User: An arginine on a target helix meets both a helix and the tail of a 68-residue minibinder. The target is the lysine/arginine/ornithine-binding periplasmic protein from Pseudomonadota.

Target sequence: MKTWISCGVAAIALSAAAVATGNTLSEPSGNRSIRAGVQCTYPPFSYRDMSGQLKGFEIDVVSEVADRIQAKLQFVCLDFNGLIPALLAQKIDVIAASLSITEVRKNSIDFSIPYRASTARFLGERREGIKPFDADGKPDPAALKGKIVGVQRATTNDTYLAAVFPGVQISRYDSAENLLLDLTARRIDLALVGPLKVERDFLNQDAGKNYQFVGPEIESVQYFGSGVAFGLRKDAQALREAINAALQGMYDDGTFKAINQRYWSFSVLPSVWH

Starting binder: MTEEEKEVEKILEVIFKFIEENRGEDALQLAADKLLEKYKKVKDEKFKDLIFLAMLVAWKQLNKGNGQ

Structure prediction before any mutation:
Amino acid sequence: MKTWISCGVAAIALSAAAVATGNTLSEPSGNRSIRAGVQCTYPPFSYRDMSGQLKGFEIDVVSEVADRIQAKLQFVCLDFNGLIPALLAQKIDVIAASLSITEVRKNSIDFSIPYRASTARFLGERREGIKPFDADGKPDPAALKGKIVGVQRATTNDTYLAAVFPGVQISRYDSAENLLLDLTARRIDLALVGPLKVERDFLNQDAGKNYQFVGPEIESVQYFGSGVAFGLRKDAQALREAINAALQGMYDDGTFKAINQRYWSFSVLPSVWH
Amino acid sequence: MTEEEKEVEKILEVIFKFIEENRGEDALQLAADKLLEKYKKVKDEKFKDLIFLAMLVAWKQLNKGNGQ
């Protein structure tokens, strides 16, 4: 028990040692300082390039928001599981880290309006012709009879697949890389994947040339939530409202579309915000 | 050990029991909330760091099955 705590303490202390600054939200316009908790090893969303500069879709979005609200950003690299504790402990002011809106998290923190959909999509070999959904867009478990569908273990994709396609044969993988290796080796017939990373890292590469998304992009509040948003403390209503206004302005004036197009050929906004 | 340290140790024991037993999110959420309230009140920085690390343990478990 105490040994487990000591091991956890050592690992977390190395990652969290740099956070200590106070909150200055009452300052006049143009003097705000915002500490943004980000993941620094999560391309193409937020990562350090070879020069050590933070880059990615999430960095571009939060930086534009900060510019619109006349705030200076300080980025704080954190492991994902440290983001909400750091926010609640006032070590950061906003989470900008592909944070899904969930009921568990809403019990403790608030969210901005979403800036990215949380979706899944089937992926398969172009020539196979497997159709997991019927003409009306309804799941068709019978179409997957005798097929093996791969998923990354313990993800929302795993939960969705097991519940919505009962009786399907599921292969579960510890990594997306191993999932895709077995797909290309034809050990499985389909994969259920997150489309944003797979489009860039697989379909747009030579390894994915014979593969395609199969069926529509899957939106489900029940399984995938309402999207990805900035996380904020519940008492930071003024900051949340400023962030929401900045995001809405970006949606309205084409700036968000320009940022989105640097990374994907399709809109990443949840369909309700289109 | 101070009374404050004993209280945090008890909360940690509850968290570890819930992890071992794979018990519900409501109990972990309550433990995380109590740790946060203690974090806000404690002045000793080493003890605040311990409470913060306990919060990380709780949120690691709360994030399982909820995606990123």

How do they fit together?

Expert: That arginine is Arg105. The binder's third helix lies across the target helices carrying Pro85 and Arg105, and its tail reaches loop residues Gln39 and Ser100. All structures and outcomes here are computed, and none has been tested experimentally.

User: The first step is F52L. The binder's Phe52, in helix 3, rests on the target's Pro85, Ala86, Ala89 and Lys91. Does the variant lose predicted affinity?

Expert: Yes, a great deal, and no reliable bound arrangement emerges. Leucine probably cannot cover this patch as a broad, flat ring does.

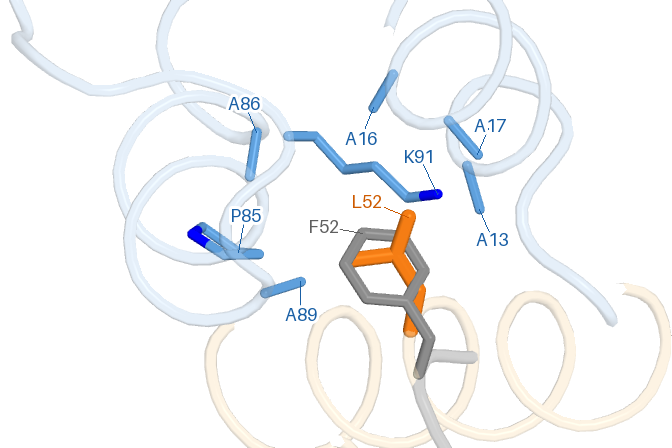
F52L beside Pro85, Ala86, Ala89 and Lys91, with the old side chain gray, the new one orange and target residues blue. Each close-up shows one of several predicted models, with close polar atoms joined by dashes; the text goes by what most predictions agree on, which may be fewer bonds.

User: Back on the starting design, does Q29H+G65E weaken the modelled interaction? Gln29 in helix 2 hydrogen-bonds to the target's Ser108, and Gly65 in the tail grazes its Ala154.

Expert: Yes, severely, leaving the binder's placement uncertain. Glutamate might restrict a turn that needs glycine's flexibility, but either mutation could be responsible.

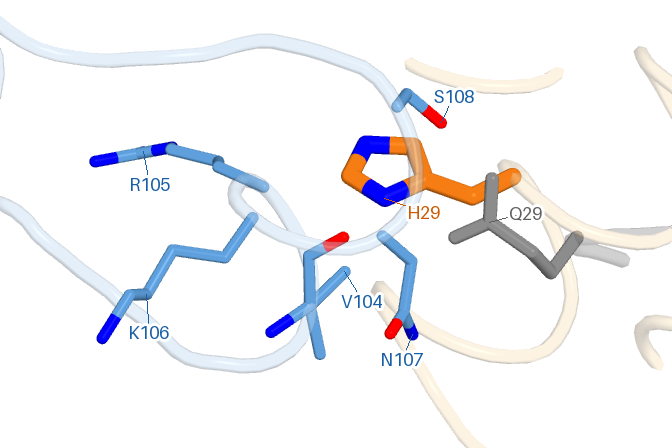
Q29H near the target's Arg105, Asn107 and Ser108.

User: Glu25 in helix 2 brushes the target's Val104, while Leu53 in helix 3 contacts its Val9 and Ile12. Would E25K+L53P be preferred over the starting design?

Expert: No, the start is predicted to bind far better, and the variant finds no convincing fit. Proline tends to break helices, making it the likelier cause, though the charge reversal may contribute.

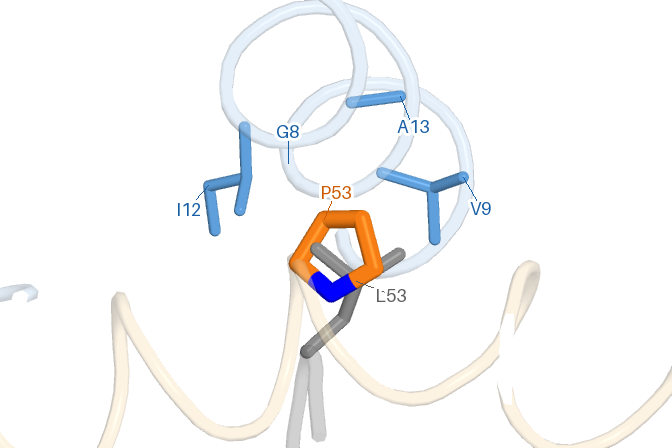
L53P near the target's Val9 and Ile12.

User: E25D+F52I changes that same glutamate by Val104 and the ring over Pro85 and Ala89. Is it a gain or a loss for binding?

Expert: Seemingly a large loss, with no dependable model of the complex. Aspartate's share is unknown, but the result echoes F52L, suggesting that an aliphatic side chain cannot replace the ring.

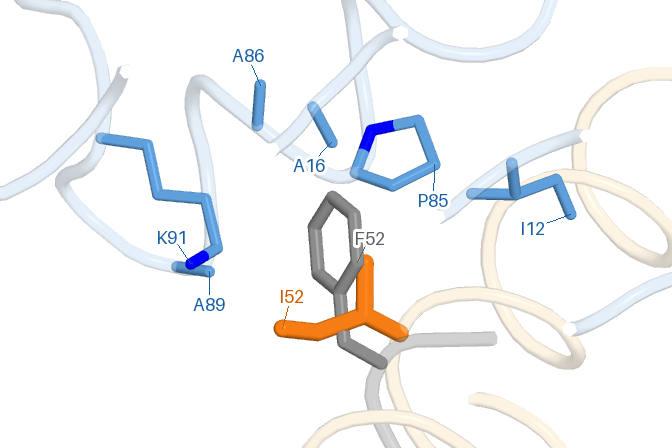
F52I with the target's Pro85, Ala86, Ala89 and Lys91.

User: In helix 3, Leu56 touches the target's Ile12, Gly82 and Pro85, and Leu62 touches its Val104. How does L56D+L62R alter recognition?

Expert: Predicted recognition worsens sharply, and no clear binding position remains. Both mutations put charges against nonpolar surface, where shedding water is probably costly. The starting design stays.

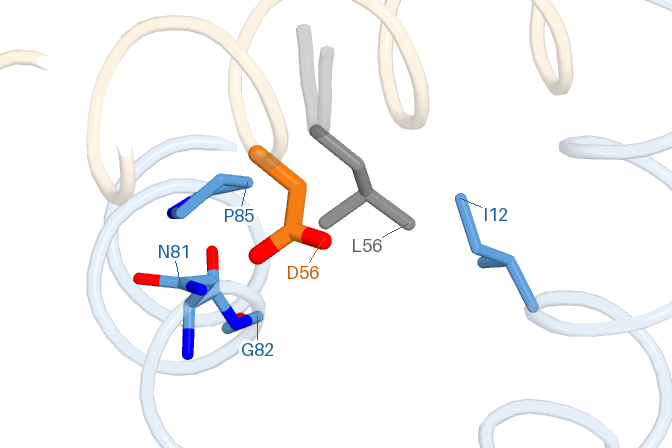
L56D near the target's Ile12, Gly82 and Pro85.

User: Asn66, in the tail, leans on the target's Val104. Might N66I be expected to bind more poorly?

Expert: No, it should bind better, according to the prediction. Ile66 contacts both Thr102 and Val104, whose methyl groups plausibly suit a hydrocarbon better than an amide. Elsewhere, the binder's Gln29 picks up Asn107 and its Leu62 loses Val104. This becomes the best design so far.

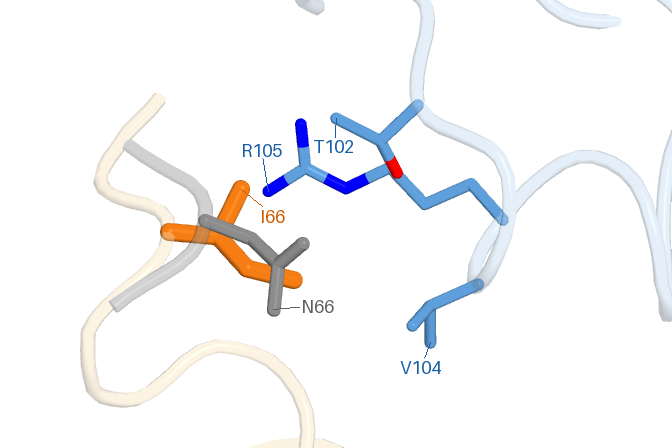
N66I beside the target's Thr102, Val104 and Arg105.

User: With Ile66 in place, Gln29 touches the target's Asn107 and hydrogen-bonds to Ser108, while Leu56 sits on Gly82 and Pro85. Does Q29L+L56V lose affinity?

Expert: No, it gains predicted affinity, and both mutations carry forward. Leu29 keeps Asn107 without the Ser108 bond, and Val56 adds Asn81 to its contacts. Leu62 regains Val104 as Ile66 lets go of it. Compact valine may seat the helix more snugly, but the gain belongs to the pair.

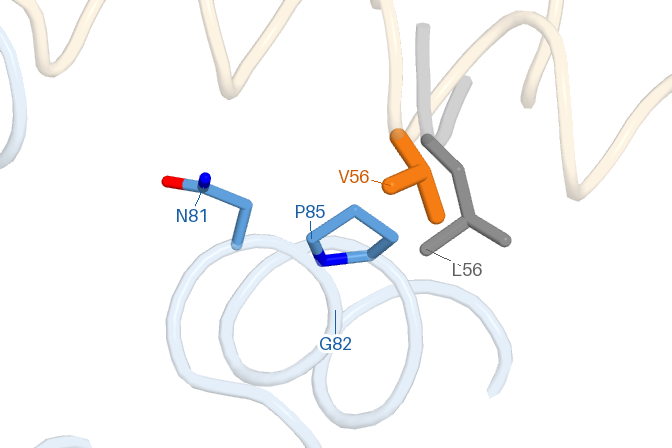
L56V against the target's Asn81, Gly82 and Pro85.

User: Lys60 in helix 3 lies against the target's Asn81. Does K60L weaken the interaction?

Expert: Yes, it weakens in the model. Leu60 still touches Asn81, but the binder shifts, and its Phe16 meets the target's Ile5. Flexible, charged lysine may suit this polar neighbour better, so it stays.

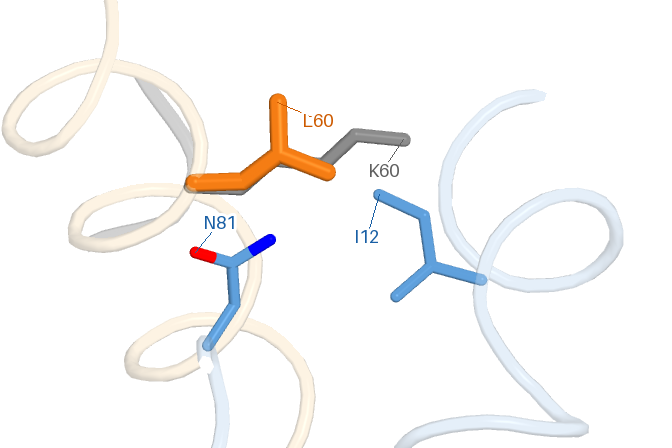
K60L near the target's Ile12 and Asn81.

User: Leu36 in helix 2 meets the target's Leu88, and Leu62 again meets Val104. Would L36I+L62P be preferred over the best design so far?

Expert: No, predicted binding is much poorer, with no trustworthy placement. Proline probably distorts the end of helix 3, which obscures whether isoleucine is tolerated at 36.

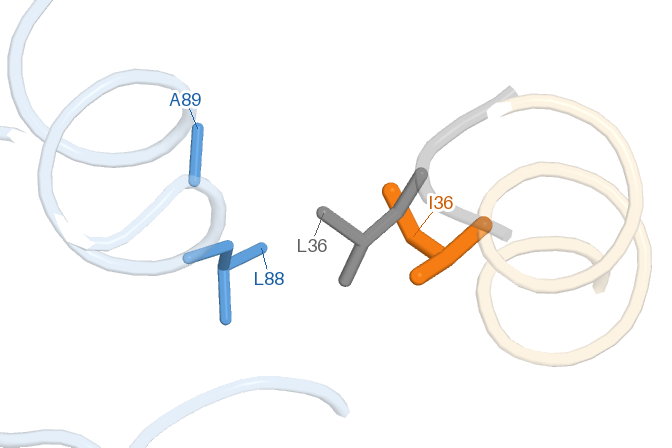
L36I beside the target's Leu88 and Ala89.

User: The terminal Gln68 hydrogen-bonds to the target's Gln39, nestles against Tyr42 and Phe80, and bonds through its backbone to Ser100 and Arg105. Is Q68W a gain or a loss?

Expert: A loss, by the prediction. Trp68 touches Gln39, Tyr42 and Phe80 and keeps backbone bonds to Ser100 and Arg105, but the Gln39 hydrogen bond and the backbone-to-backbone pairing with Ser100 disappear. Extra bulk apparently cannot replace that polar fit, so glutamine stays.

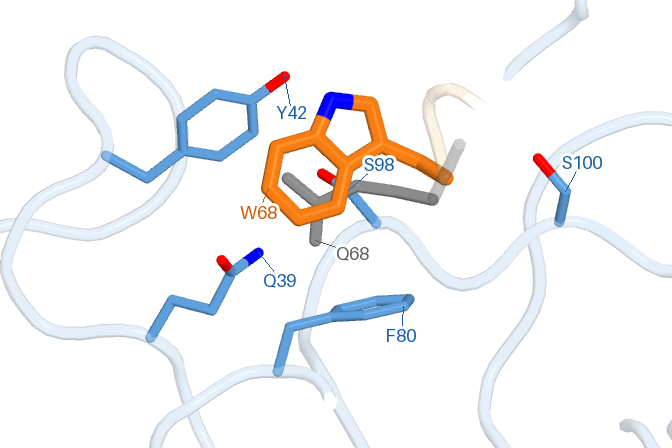
Q68W among the target's Gln39, Tyr42, Phe80 and Ser100.

User: Leu30 in helix 2 has no lasting target contact, whereas Trp59 in helix 3 spans the target's Ile84, Pro85, Arg105 and Ser108. How does L30E+W59M alter recognition?

Expert: Modelled recognition deteriorates greatly, leaving no credible complex. Methionine probably cannot bridge the two target helices as the indole does, although Glu30 could also disturb the binder's fold.

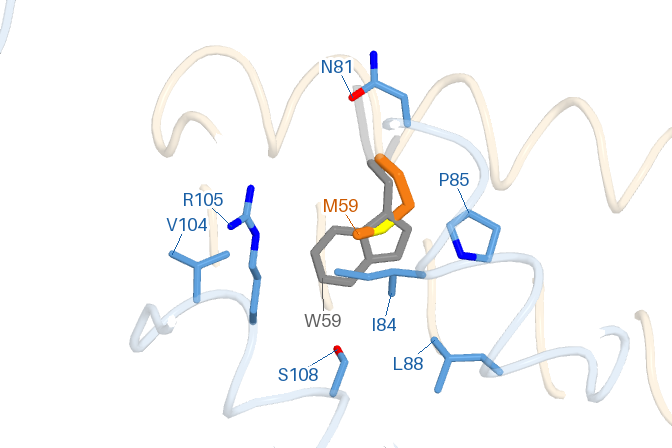
W59M with the target's Ile84, Pro85, Arg105 and Ser108.

User: Glu7 in helix 1 makes no persistent target contact, and Asn63 in helix 3 hydrogen-bonds to the target's Asn81 and Arg105. Might E7K+N63D bind more poorly?

Expert: Yes, poorer binding is expected, so neither mutation is kept. Asp63 forms a salt bridge with Arg105 but loses the Asn81 bond, and Lys7 stays off the interface. An amide, which both donates and accepts hydrogen bonds, may serve better here, though Lys7 could have an indirect effect.

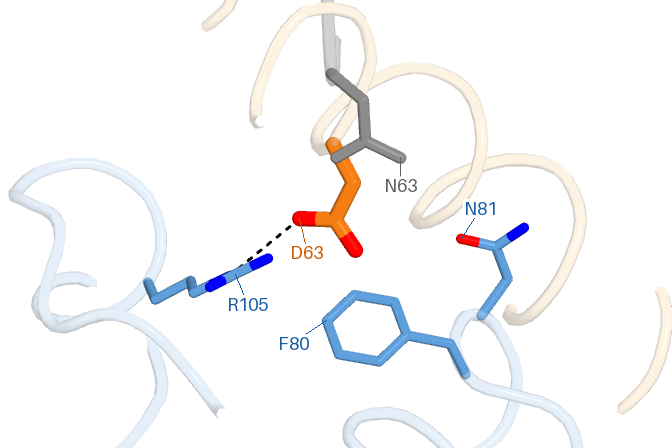
N63D near the target's Phe80, Asn81 and Arg105.

User: L62F alone replaces the leucine resting on the target's Val104. Does it lose affinity?

Expert: Yes, predicted affinity falls steeply. Phe62 still touches Val104, while the binder's Leu29 loses Asn107. The ring may crowd this corner, but the contacts alone hardly explain so large a drop.

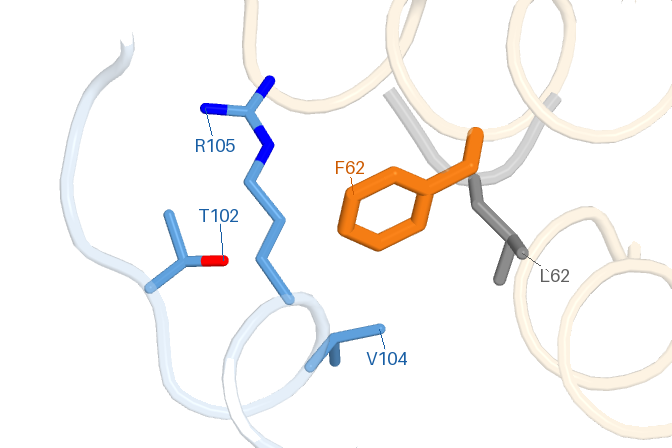
L62F beside the target's Thr102, Val104 and Arg105.

User: Val56 sits on the target's Asn81, Gly82 and Pro85, and Gln68 holds its bonds to Gln39, Ser100 and Arg105. Does V56A+Q68E weaken the interaction?

Expert: Yes, drastically in the prediction, and the binder has no well-defined position. Alanine may leave a gap, and glutamate adds charge while removing the amide's hydrogen-bond donor. Their effects cannot be separated.

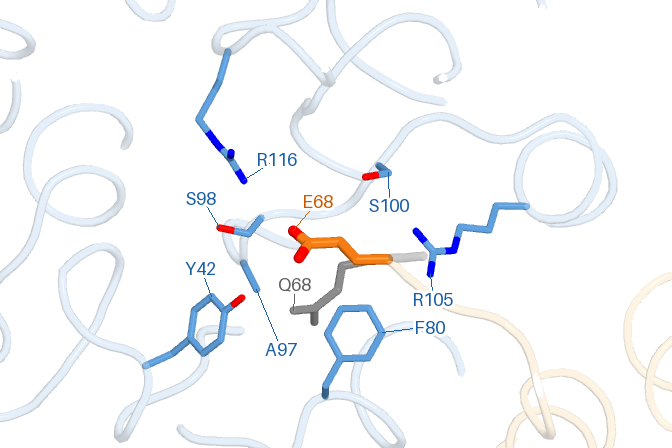
Q68E among the target's Tyr42, Phe80, Ser100 and Arg105.

User: Leu29 touches the target's Asn107, and Gln68 remains bonded to Gln39, Ser100 and Arg105 beside Tyr42 and Phe80. Would L29Y+Q68L be preferred?

Expert: No, the best design so far is predicted to bind better. Tyr29 keeps Asn107, but Leu68 retains only Phe80 and a backbone bond to Ser100, and Leu62 loses Val104. As with Q68W, lost polar contacts are a likely cause, though tyrosine may contribute.

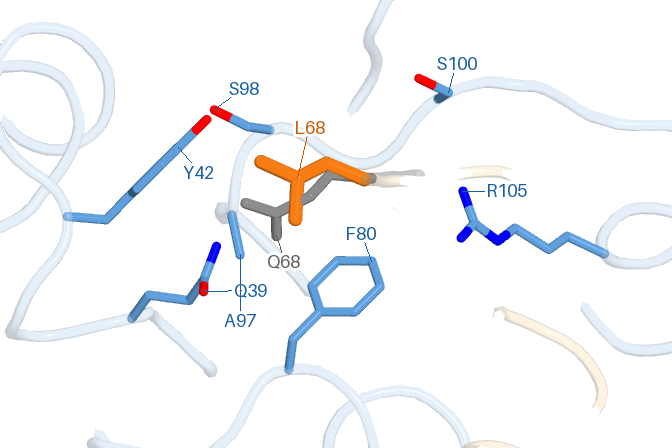
Q68L near the target's Gln39, Tyr42, Phe80 and Ser100.

User: Which design is best overall?

Expert: The one carrying Q29L+L56V+N66I. It has a confidently modelled interface and is predicted to bind far better than the start.

Final binder: MTEEEKEVEKILEVIFKFIEENRGEDALLLAADKLLEKYKKVKDEKFKDLIFLAMVVAWKQLNKGIGQ

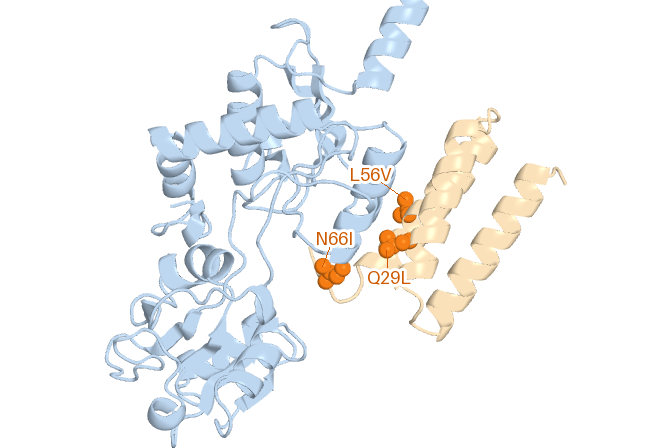
The final complex, with the target pale blue, the binder pale orange and the side chains at Q29L, L56V and N66I as orange spheres.

User: What does this target want from a binder?

Expert: The predictions favor an unbroken helix laying nonpolar side chains over the target's Pro85 region: an aromatic ring at binder position 52, tryptophan at 59 reaching across to Arg105, and valine at 56, which improved matters together with leucine at 29. Around the target's Thr102 and Val104, they favor medium-sized aliphatic residues, leucine at 62 and isoleucine at 66.

The polar part of the site appears to want Lys60 beside the target's Asn81, Asn63 linking Asn81 to Arg105, and Gln68 bonding to Gln39 while the tail's backbone engages Ser100 and Arg105.

The clearest things to avoid, each tested alone, are leucine at 52 or 60, phenylalanine at 62 and tryptophan at 68. Paired mutations also argue, less directly, against proline in helix 3, charges at 56 or 62, and acids replacing the amides at 63 and 68.